# Substitutions in a nanobody against PilZ

The target is the pilus biosynthesis protein PilZ from Pseudoalteromonadaceae.

Target sequence: MQELLVDIEDQDELYRSYMPFLKSGGIFIKTNTRFDMGAAVSLRIMLPDALEEEEATGKVVWITPQGAQNSNPPGIGVSFDTEFELLNDKIVKLLGTALNHDKPTYTM

Starting nanobody, numbered sequentially along the chain: QVQLVESGGGLVQAGGSLRLSCAASGFTFPIVFAYWYRQAPGKEREWVAAIEGGGGDTEYADSVKGRFTISRDNAKNTVYLQMNSLKPEDTAVYYCYVISGDDYWGQGTQVTVSA

Backbone model:
Amino acid sequence: MQELLVDIEDQDELYRSYMPFLKSGGIFIKTNTRFDMGAAVSLRIMLPDALEEEEATGKVVWITPQGAQNSNPPGIGVSFDTEFELLNDKIVKLLGTALNHDKPTYTM
Amino acid sequence: QVQLVESGGGLVQAGGSLRLSCAASGFTFPIVFAYWYRQAPGKEREWVAAIEGGGGDTEYADSVKGRFTISRDNAKNTVYLQMNSLKPEDTAVYYCYVISGDDYWGQGTQVTVSA
Repeated sequence: MQELLVDIEDQDELYRSYMPFLKSGGIFIKTNTRFDMGAAVSLRIMLPDALEEEEATGKVVWITPQGAQNSNPPGIGVSFDTEFELLNDKIVKLLGTALNHDKPTYTM
Repeated sequence: QVQLVESGGGLVQAGGSLRLSCAASGFTFPIVFAYWYRQAPGKEREWVAAIEGGGGDTEYADSVKGRFTISRDNAKNTVYLQMNSLKPEDTAVYYCYVISGDDYWGQGTQVTVSA
């Protein structure tokens, strides 16, 4: 299982990365590393203003390749495994009313 | 009860076209991502195409880019795969896969492309 270090610097980046309609949530991770659709990954995530990393596991559910026409950065969308609902709740709380916006994200 | 029912498979000559359908029913949550996978005899199941639930972004495996088009009709809760310029190497069982809260697989439909 490949491990990814994810540093999310502010709320705008968290909003762009977050994938809200997945069962336990998910995030898009900018990376040039190749992954297969459905691959298992482990994550070490530094949320905005956090003192400690969050640890999670998940699977690849979306791939943006290099040179994608929509100008999104290359990377992968990762669905959190179901045991990480507390992490998902923390992200939802950090985003607050930003989740009601319809501004573009890295996957939508 | 959640169901995914694929249809549209069959036998076609190389250079021909087929359109696969995946009719989804019984879901409590919106379909967030939908996919087609395929499995050729003696090979591992491989990803073919993906579409996000808003009908916006699509992605394709390199081997099918420019020949296959994934789409969806939200009113019919159905996902499609239009397959053009078919090659013998496209011969496989094609599976619909969706993420809607949980993830779900269809039973598959056979596509056979003769030389």

All structures here are computed models, and the binding outcomes are predictions drawn from them rather than measurements.

## Step 1: Y35F

The predicted consequence of Y35F is weakened binding. In CDR1, Y35 lies against target M37 and V61 and hydrogen-bonds to the V61 backbone. Phenylalanine lacks the hydroxyl, and the variant finds no reliable pose, suggesting that this bond helps seat the nanobody. Y35 stays.

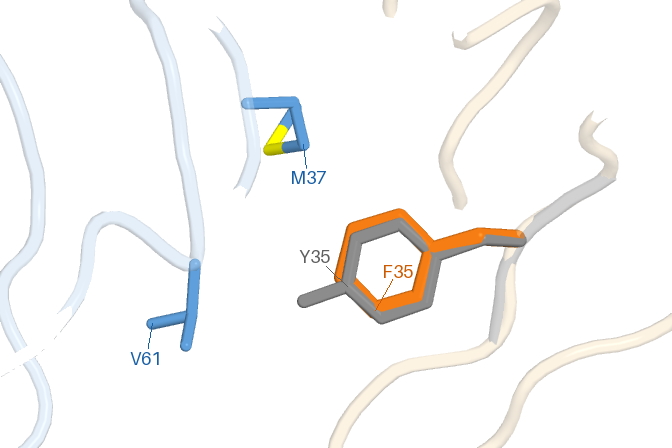
Y35F overlaid on the earlier pose near target M37 and V61, with the old side chain gray, the new one orange and target residues blue. Each close-up shows one of several predicted models, with close polar atoms joined by dashes; the text follows the consensus of the predictions, so the two can differ.

## Step 2: E52Q and G54Q

For E52Q with G54Q, the modeled result is a gain over the starting design. In CDR2, E52 only grazes target W62, T107 and M108, whereas Q52 settles against W62. Position 54 makes no lasting contact either way. Elsewhere, binder P30 and G101 engage target F21. A neutral amide may suit the tryptophan's surroundings better than a carboxylate, though the substitutions are not tested separately. Both enter the working design.

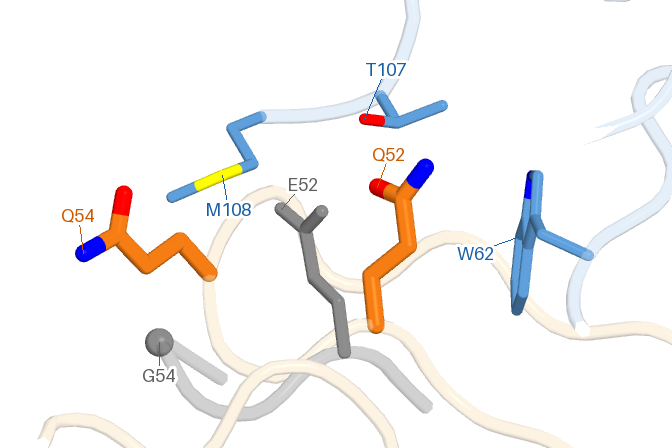
E52Q and G54Q with target W62, T107 and M108.

## Step 3: G101W

The G101W variant shows better predicted binding. In CDR3, G101 already forms backbone-to-backbone hydrogen bonds with target F21 and K23. Tryptophan keeps them and lays its rings against F21, L22 and K23, probably burying surface that glycine leaves open. W101 is kept.

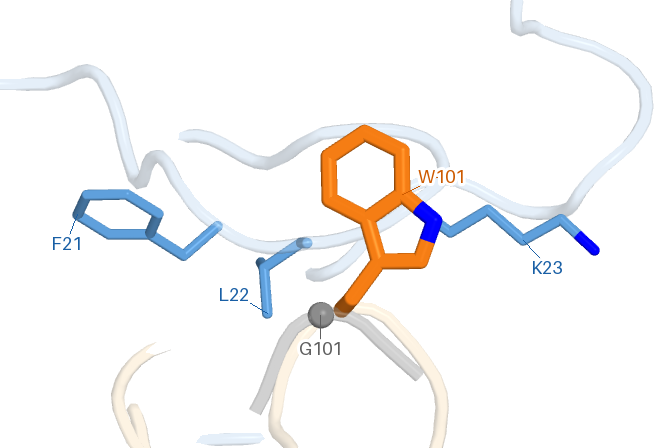
G101W with target F21, L22 and K23.

## Step 4: Q52E and D57N

Calculations indicate that Q52E with D57N disfavors complex formation. Both CDR2 positions still touch target W62, but the hydrogen bond that Q52 now makes to the target's T107 backbone disappears. Glutamate lacks glutamine's donor group, which could explain this, although D57N may also contribute. Neither is kept.

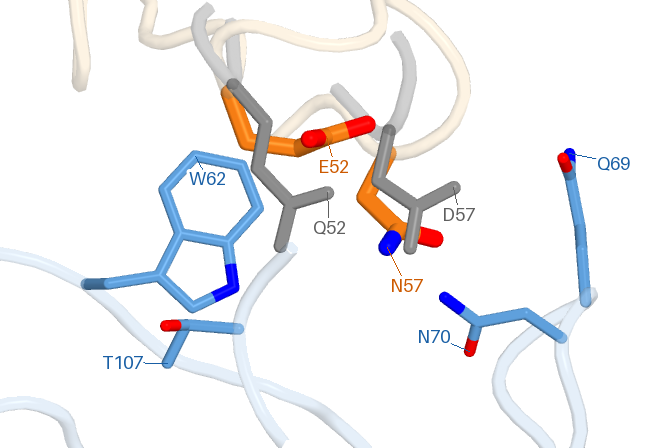
Q52E and D57N with target W62, N70 and T107.

## Step 5: G55R

The G55R variant is expected to bind more strongly. G55 in CDR2 has no stable contact, while arginine reaches target M108 and hydrogen-bonds to the T105 backbone. Its long chain and polar tip appear well suited to this end of the target. R55 joins the working design.

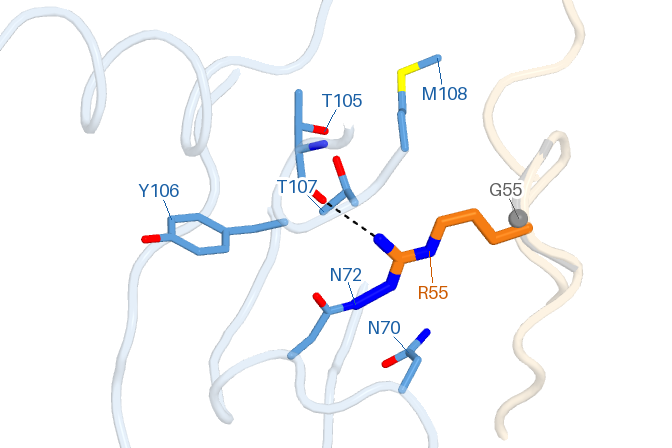
G55R with target T105 and M108.

## Step 6: R55L, D57Y and D102S

Together, R55L, D57Y and D102S weaken predicted binding. L55 still meets target M108 but cannot bond to T105. Y57 rests against target N70, giving up aspartate's hydrogen bond to it and the contact with W62. In CDR3, S102 loses the salt bridge to target K23. Any of these polar losses could matter, and all three substitutions are dropped.

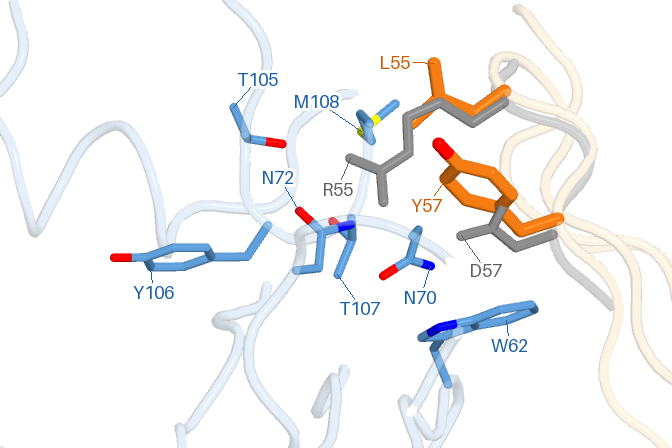
R55L and D57Y with target W62, N70, T105 and M108.

## Step 7: F29H

For F29H, the computed result is rough parity with the working design. F29 in CDR1 only brushes target F21, and histidine makes no persistent contact, so there seems little to lose here. F29 stays.

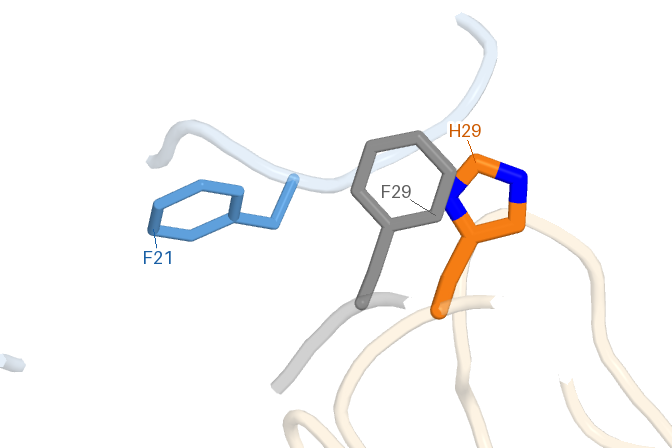
F29H with target F21.

## Step 8: I51W, I99Y and D102G

The I51W, I99Y and D102G variant shows far poorer predicted binding. Beforehand, I51 in CDR2 skims target W62, I99 in CDR3 rests on V61, and D102 pairs with K23. Afterward, no dependable pose emerges. Added bulk and the missing charge are both plausible causes, and the set is discarded.

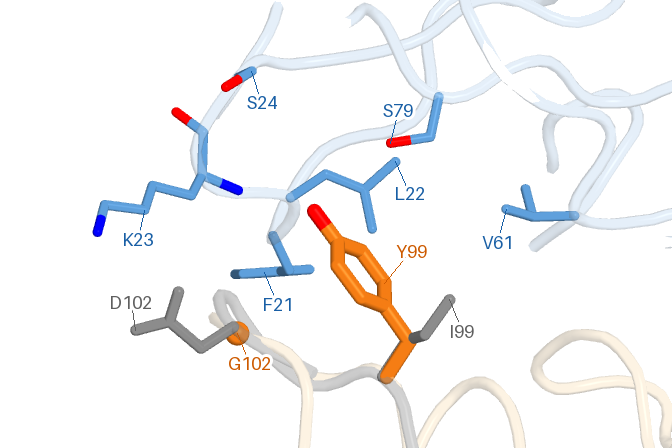
I99Y and D102G overlaid on the earlier pose near target K23 and V61.

## Step 9: Q52R

Calculations indicate that Q52R disfavors binding. Arginine keeps the contact with target W62 and hydrogen-bonds to the T107 backbone. Meanwhile, binder P30 and V32 lose target F21 and L22, respectively, and binder Y97 gains a bond to target K59. These contacts do not clearly explain the decline. Q52 stays.

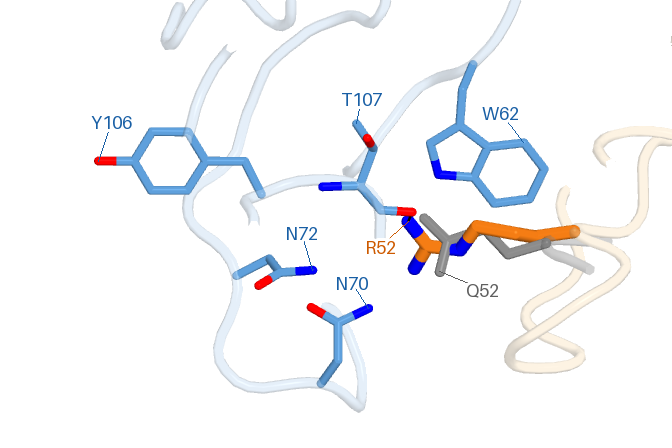
Q52R with target W62 and T107.

## Step 10: G53I, S100A and W101Y

G53I, S100A and W101Y together improve predicted binding. Position 53 in CDR2 makes no steady contact before or after, and A100 in CDR3 gives up serine's faint touch on target F21. Y101 keeps both backbone bonds and lies against target L22 and K23, while binder F33 takes up contact with F21. Binder P30 and V32 lose the same contacts as in step 9, so those seem dispensable. No single substitution can be credited, and all three are carried forward.

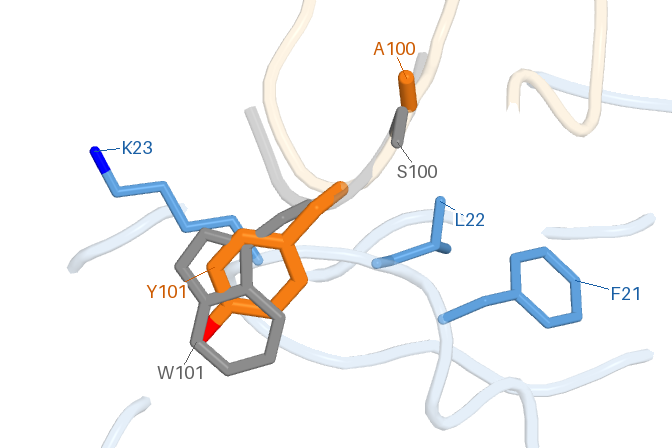
W101Y and S100A with target F21, L22 and K23.

## Step 11: R55Q and Y101E

The predicted consequence of R55Q with Y101E is greatly weakened binding. Q55 still touches target M108, but E101 loses both backbone bonds and target L22, keeping only K23. The pose shifts, separating binder W47 from target M37 and D57 from W62, and breaking D102's salt bridge. A carboxylate may be a poor replacement for a ring beside leucine, though R55Q could share the blame. Both are rejected.

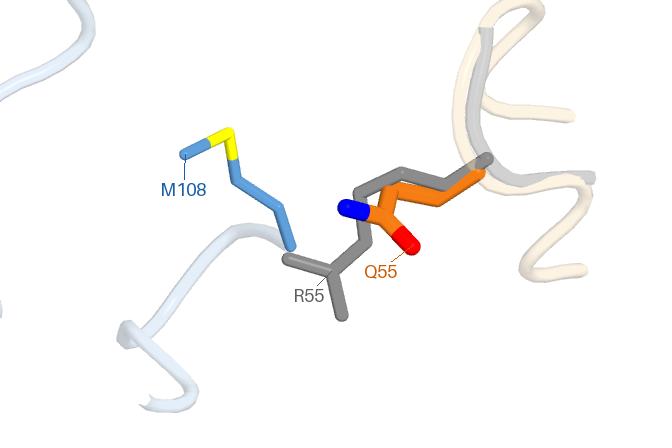
R55Q with target M108, the old binder overlaid on the new pose.

## Step 12: V32T, F33L and A50L

For V32T, F33L and A50L, the modeled result is a large loss. In CDR1, T32 still meets target F21, while L33 keeps F21 and W62 but no longer reaches V61. In CDR2, L50 trades target W62 for M37. Binder Y101 also loses its bond to F21. The hydrophobic center probably fits less well, but the causes cannot be separated. None is kept.

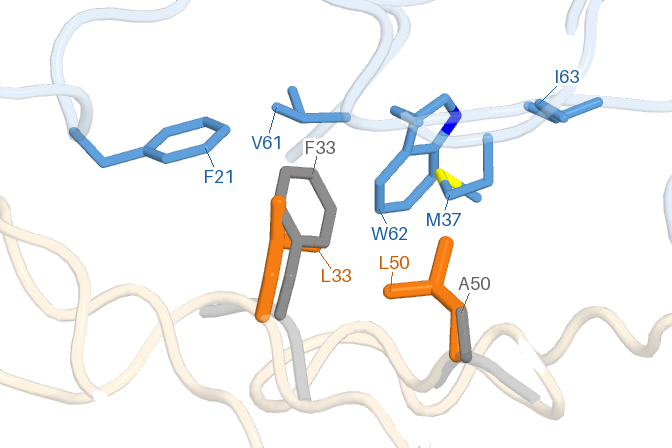
F33L and A50L with target F21, M37, V61 and W62.

## Step 13: A50F

The A50F variant shows essentially unchanged predicted binding. Phenylalanine keeps alanine's contact with target W62 and adds M37, so there is apparently room for a ring. Extra packing by binder V32 and I99 may be offset by two lost hydrogen bonds, from D57 to target N70 and from Y101 to target F21. A50 stays.

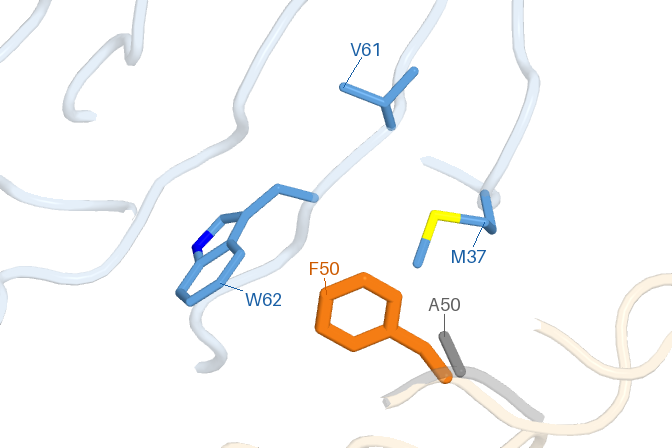
A50F with target M37, V61 and W62.

## Step 14: Y101I

Calculations indicate that Y101I disfavors complex formation. Isoleucine preserves the backbone bonds and the contact with target K23, but touches F21 instead of L22, which binder I99 picks up. Since the bonds survive, the difference may lie in a flat aromatic ring covering this loop better than a branched chain. Y101 stays.

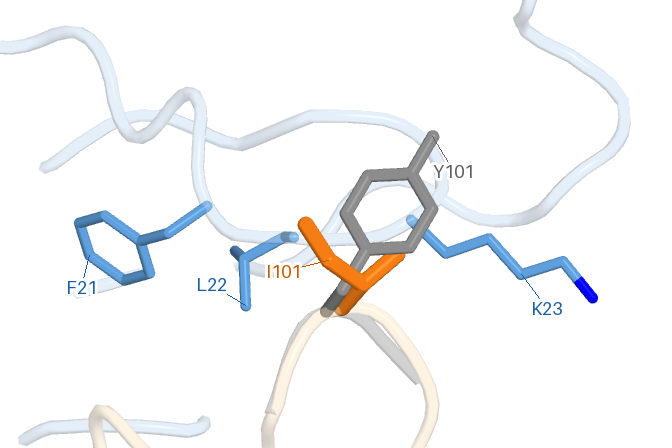
Y101I with target F21, L22 and K23.

## Step 15: Y35L

The Y35L variant is expected to bind far more weakly. Leucine loses target M37 and the bond to the V61 backbone, meeting W62 instead in a different pose. Together with step 1, this suggests that hydrophobicity alone cannot replace tyrosine's hydroxyl. Y35 is retained.

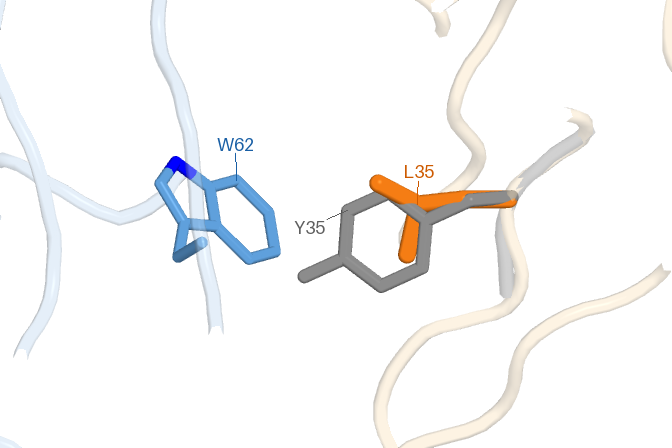
Y35L with target W62, the old binder overlaid on the new pose.

## Step 16: D102N

The predicted consequence of D102N is weakened binding. Asparagine is similar in size but neutral, and the salt bridge with target K23 dwindles to a glancing contact. Binder V32 and F33 gain target M108, while F33 leaves F21. The charge itself likely matters, consistent with steps 6 and 8. D102 stays.

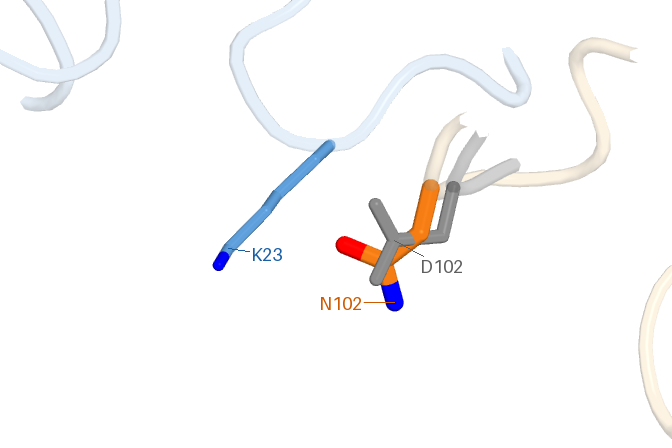
D102N with target K23.

## Step 17: V32I

For V32I, the computed result is about level with the working design. Isoleucine keeps target F21 and extends to M108, but binder Y101 loses its backbone bond to F21, perhaps canceling the benefit. V32 stays.

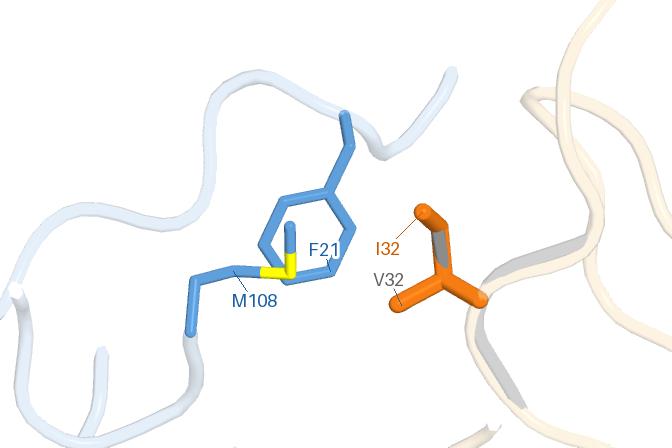
V32I with target F21 and M108.

## Step 18: V32Y

The V32Y variant shows poorer predicted binding. Where valine touches only target F21, tyrosine also reaches M19, L22 and M108 and hydrogen-bonds to T107. Binder F33, however, loses F21. The ring may crowd its neighbor, a reminder that more contacts need not mean a better fit. V32 is retained.

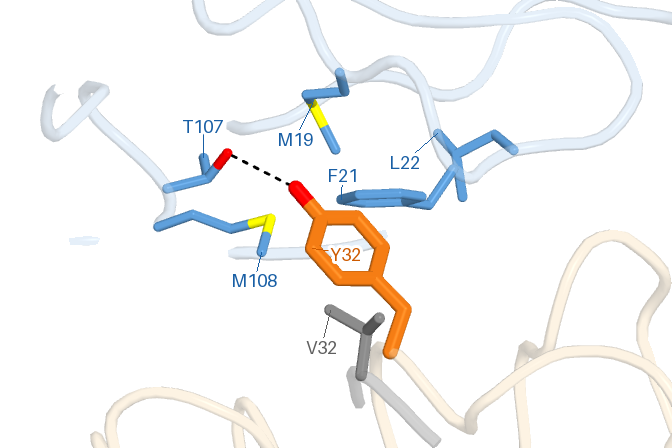
V32Y with target M19, F21, L22, T107 and M108.

## The resulting design

The best design is the one from step 10, carrying E52Q, G53I, G54Q, G55R, S100A and G101Y relative to the start. It is predicted to bind far better than the starting nanobody, with a confidently modeled interface.

Final sequence: QVQLVESGGGLVQAGGSLRLSCAASGFTFPIVFAYWYRQAPGKEREWVAAIQIQRGDTEYADSVKGRFTISRDNAKNTVYLQMNSLKPEDTAVYYCYVIAYDDYWGQGTQVTVSA

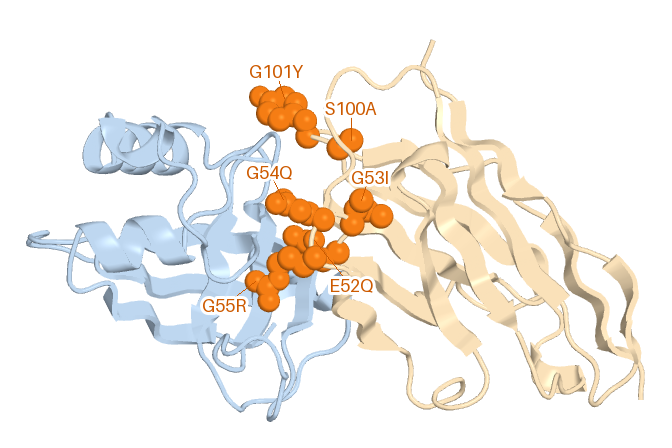
The final complex, with the target pale blue, the binder pale orange and side chains that differ from the start as orange spheres.

## What this target wants

Around the target's V61–W62 strand and nearby M37, the predictions favor a hydrophobic surface built from binder F33, W47, A50 and I99, anchored by the Y35 hydroxyl bonding to the V61 backbone.

Along the target's F21–K23 loop, they favor an aromatic residue at binder position 101, backbone pairing, and an aspartate at 102 opposite K23. Valine or isoleucine suits binder position 32, beside target F21.

In CDR2, they favor neutral glutamine at 52, against target W62 and T107, and arginine at 55, reaching target M108. D57 contacts target W62 and N70, but its contribution is never isolated.

The models argue against removing the hydroxyl at binder position 35 or the charge at 102, and against tyrosine at 32, arginine at 52 or isoleucine at 101. Acids at 52 and 101 also fare poorly, though only tested alongside other substitutions. Extra hydrophobic bulk at 32 or 50 brings no predicted gain.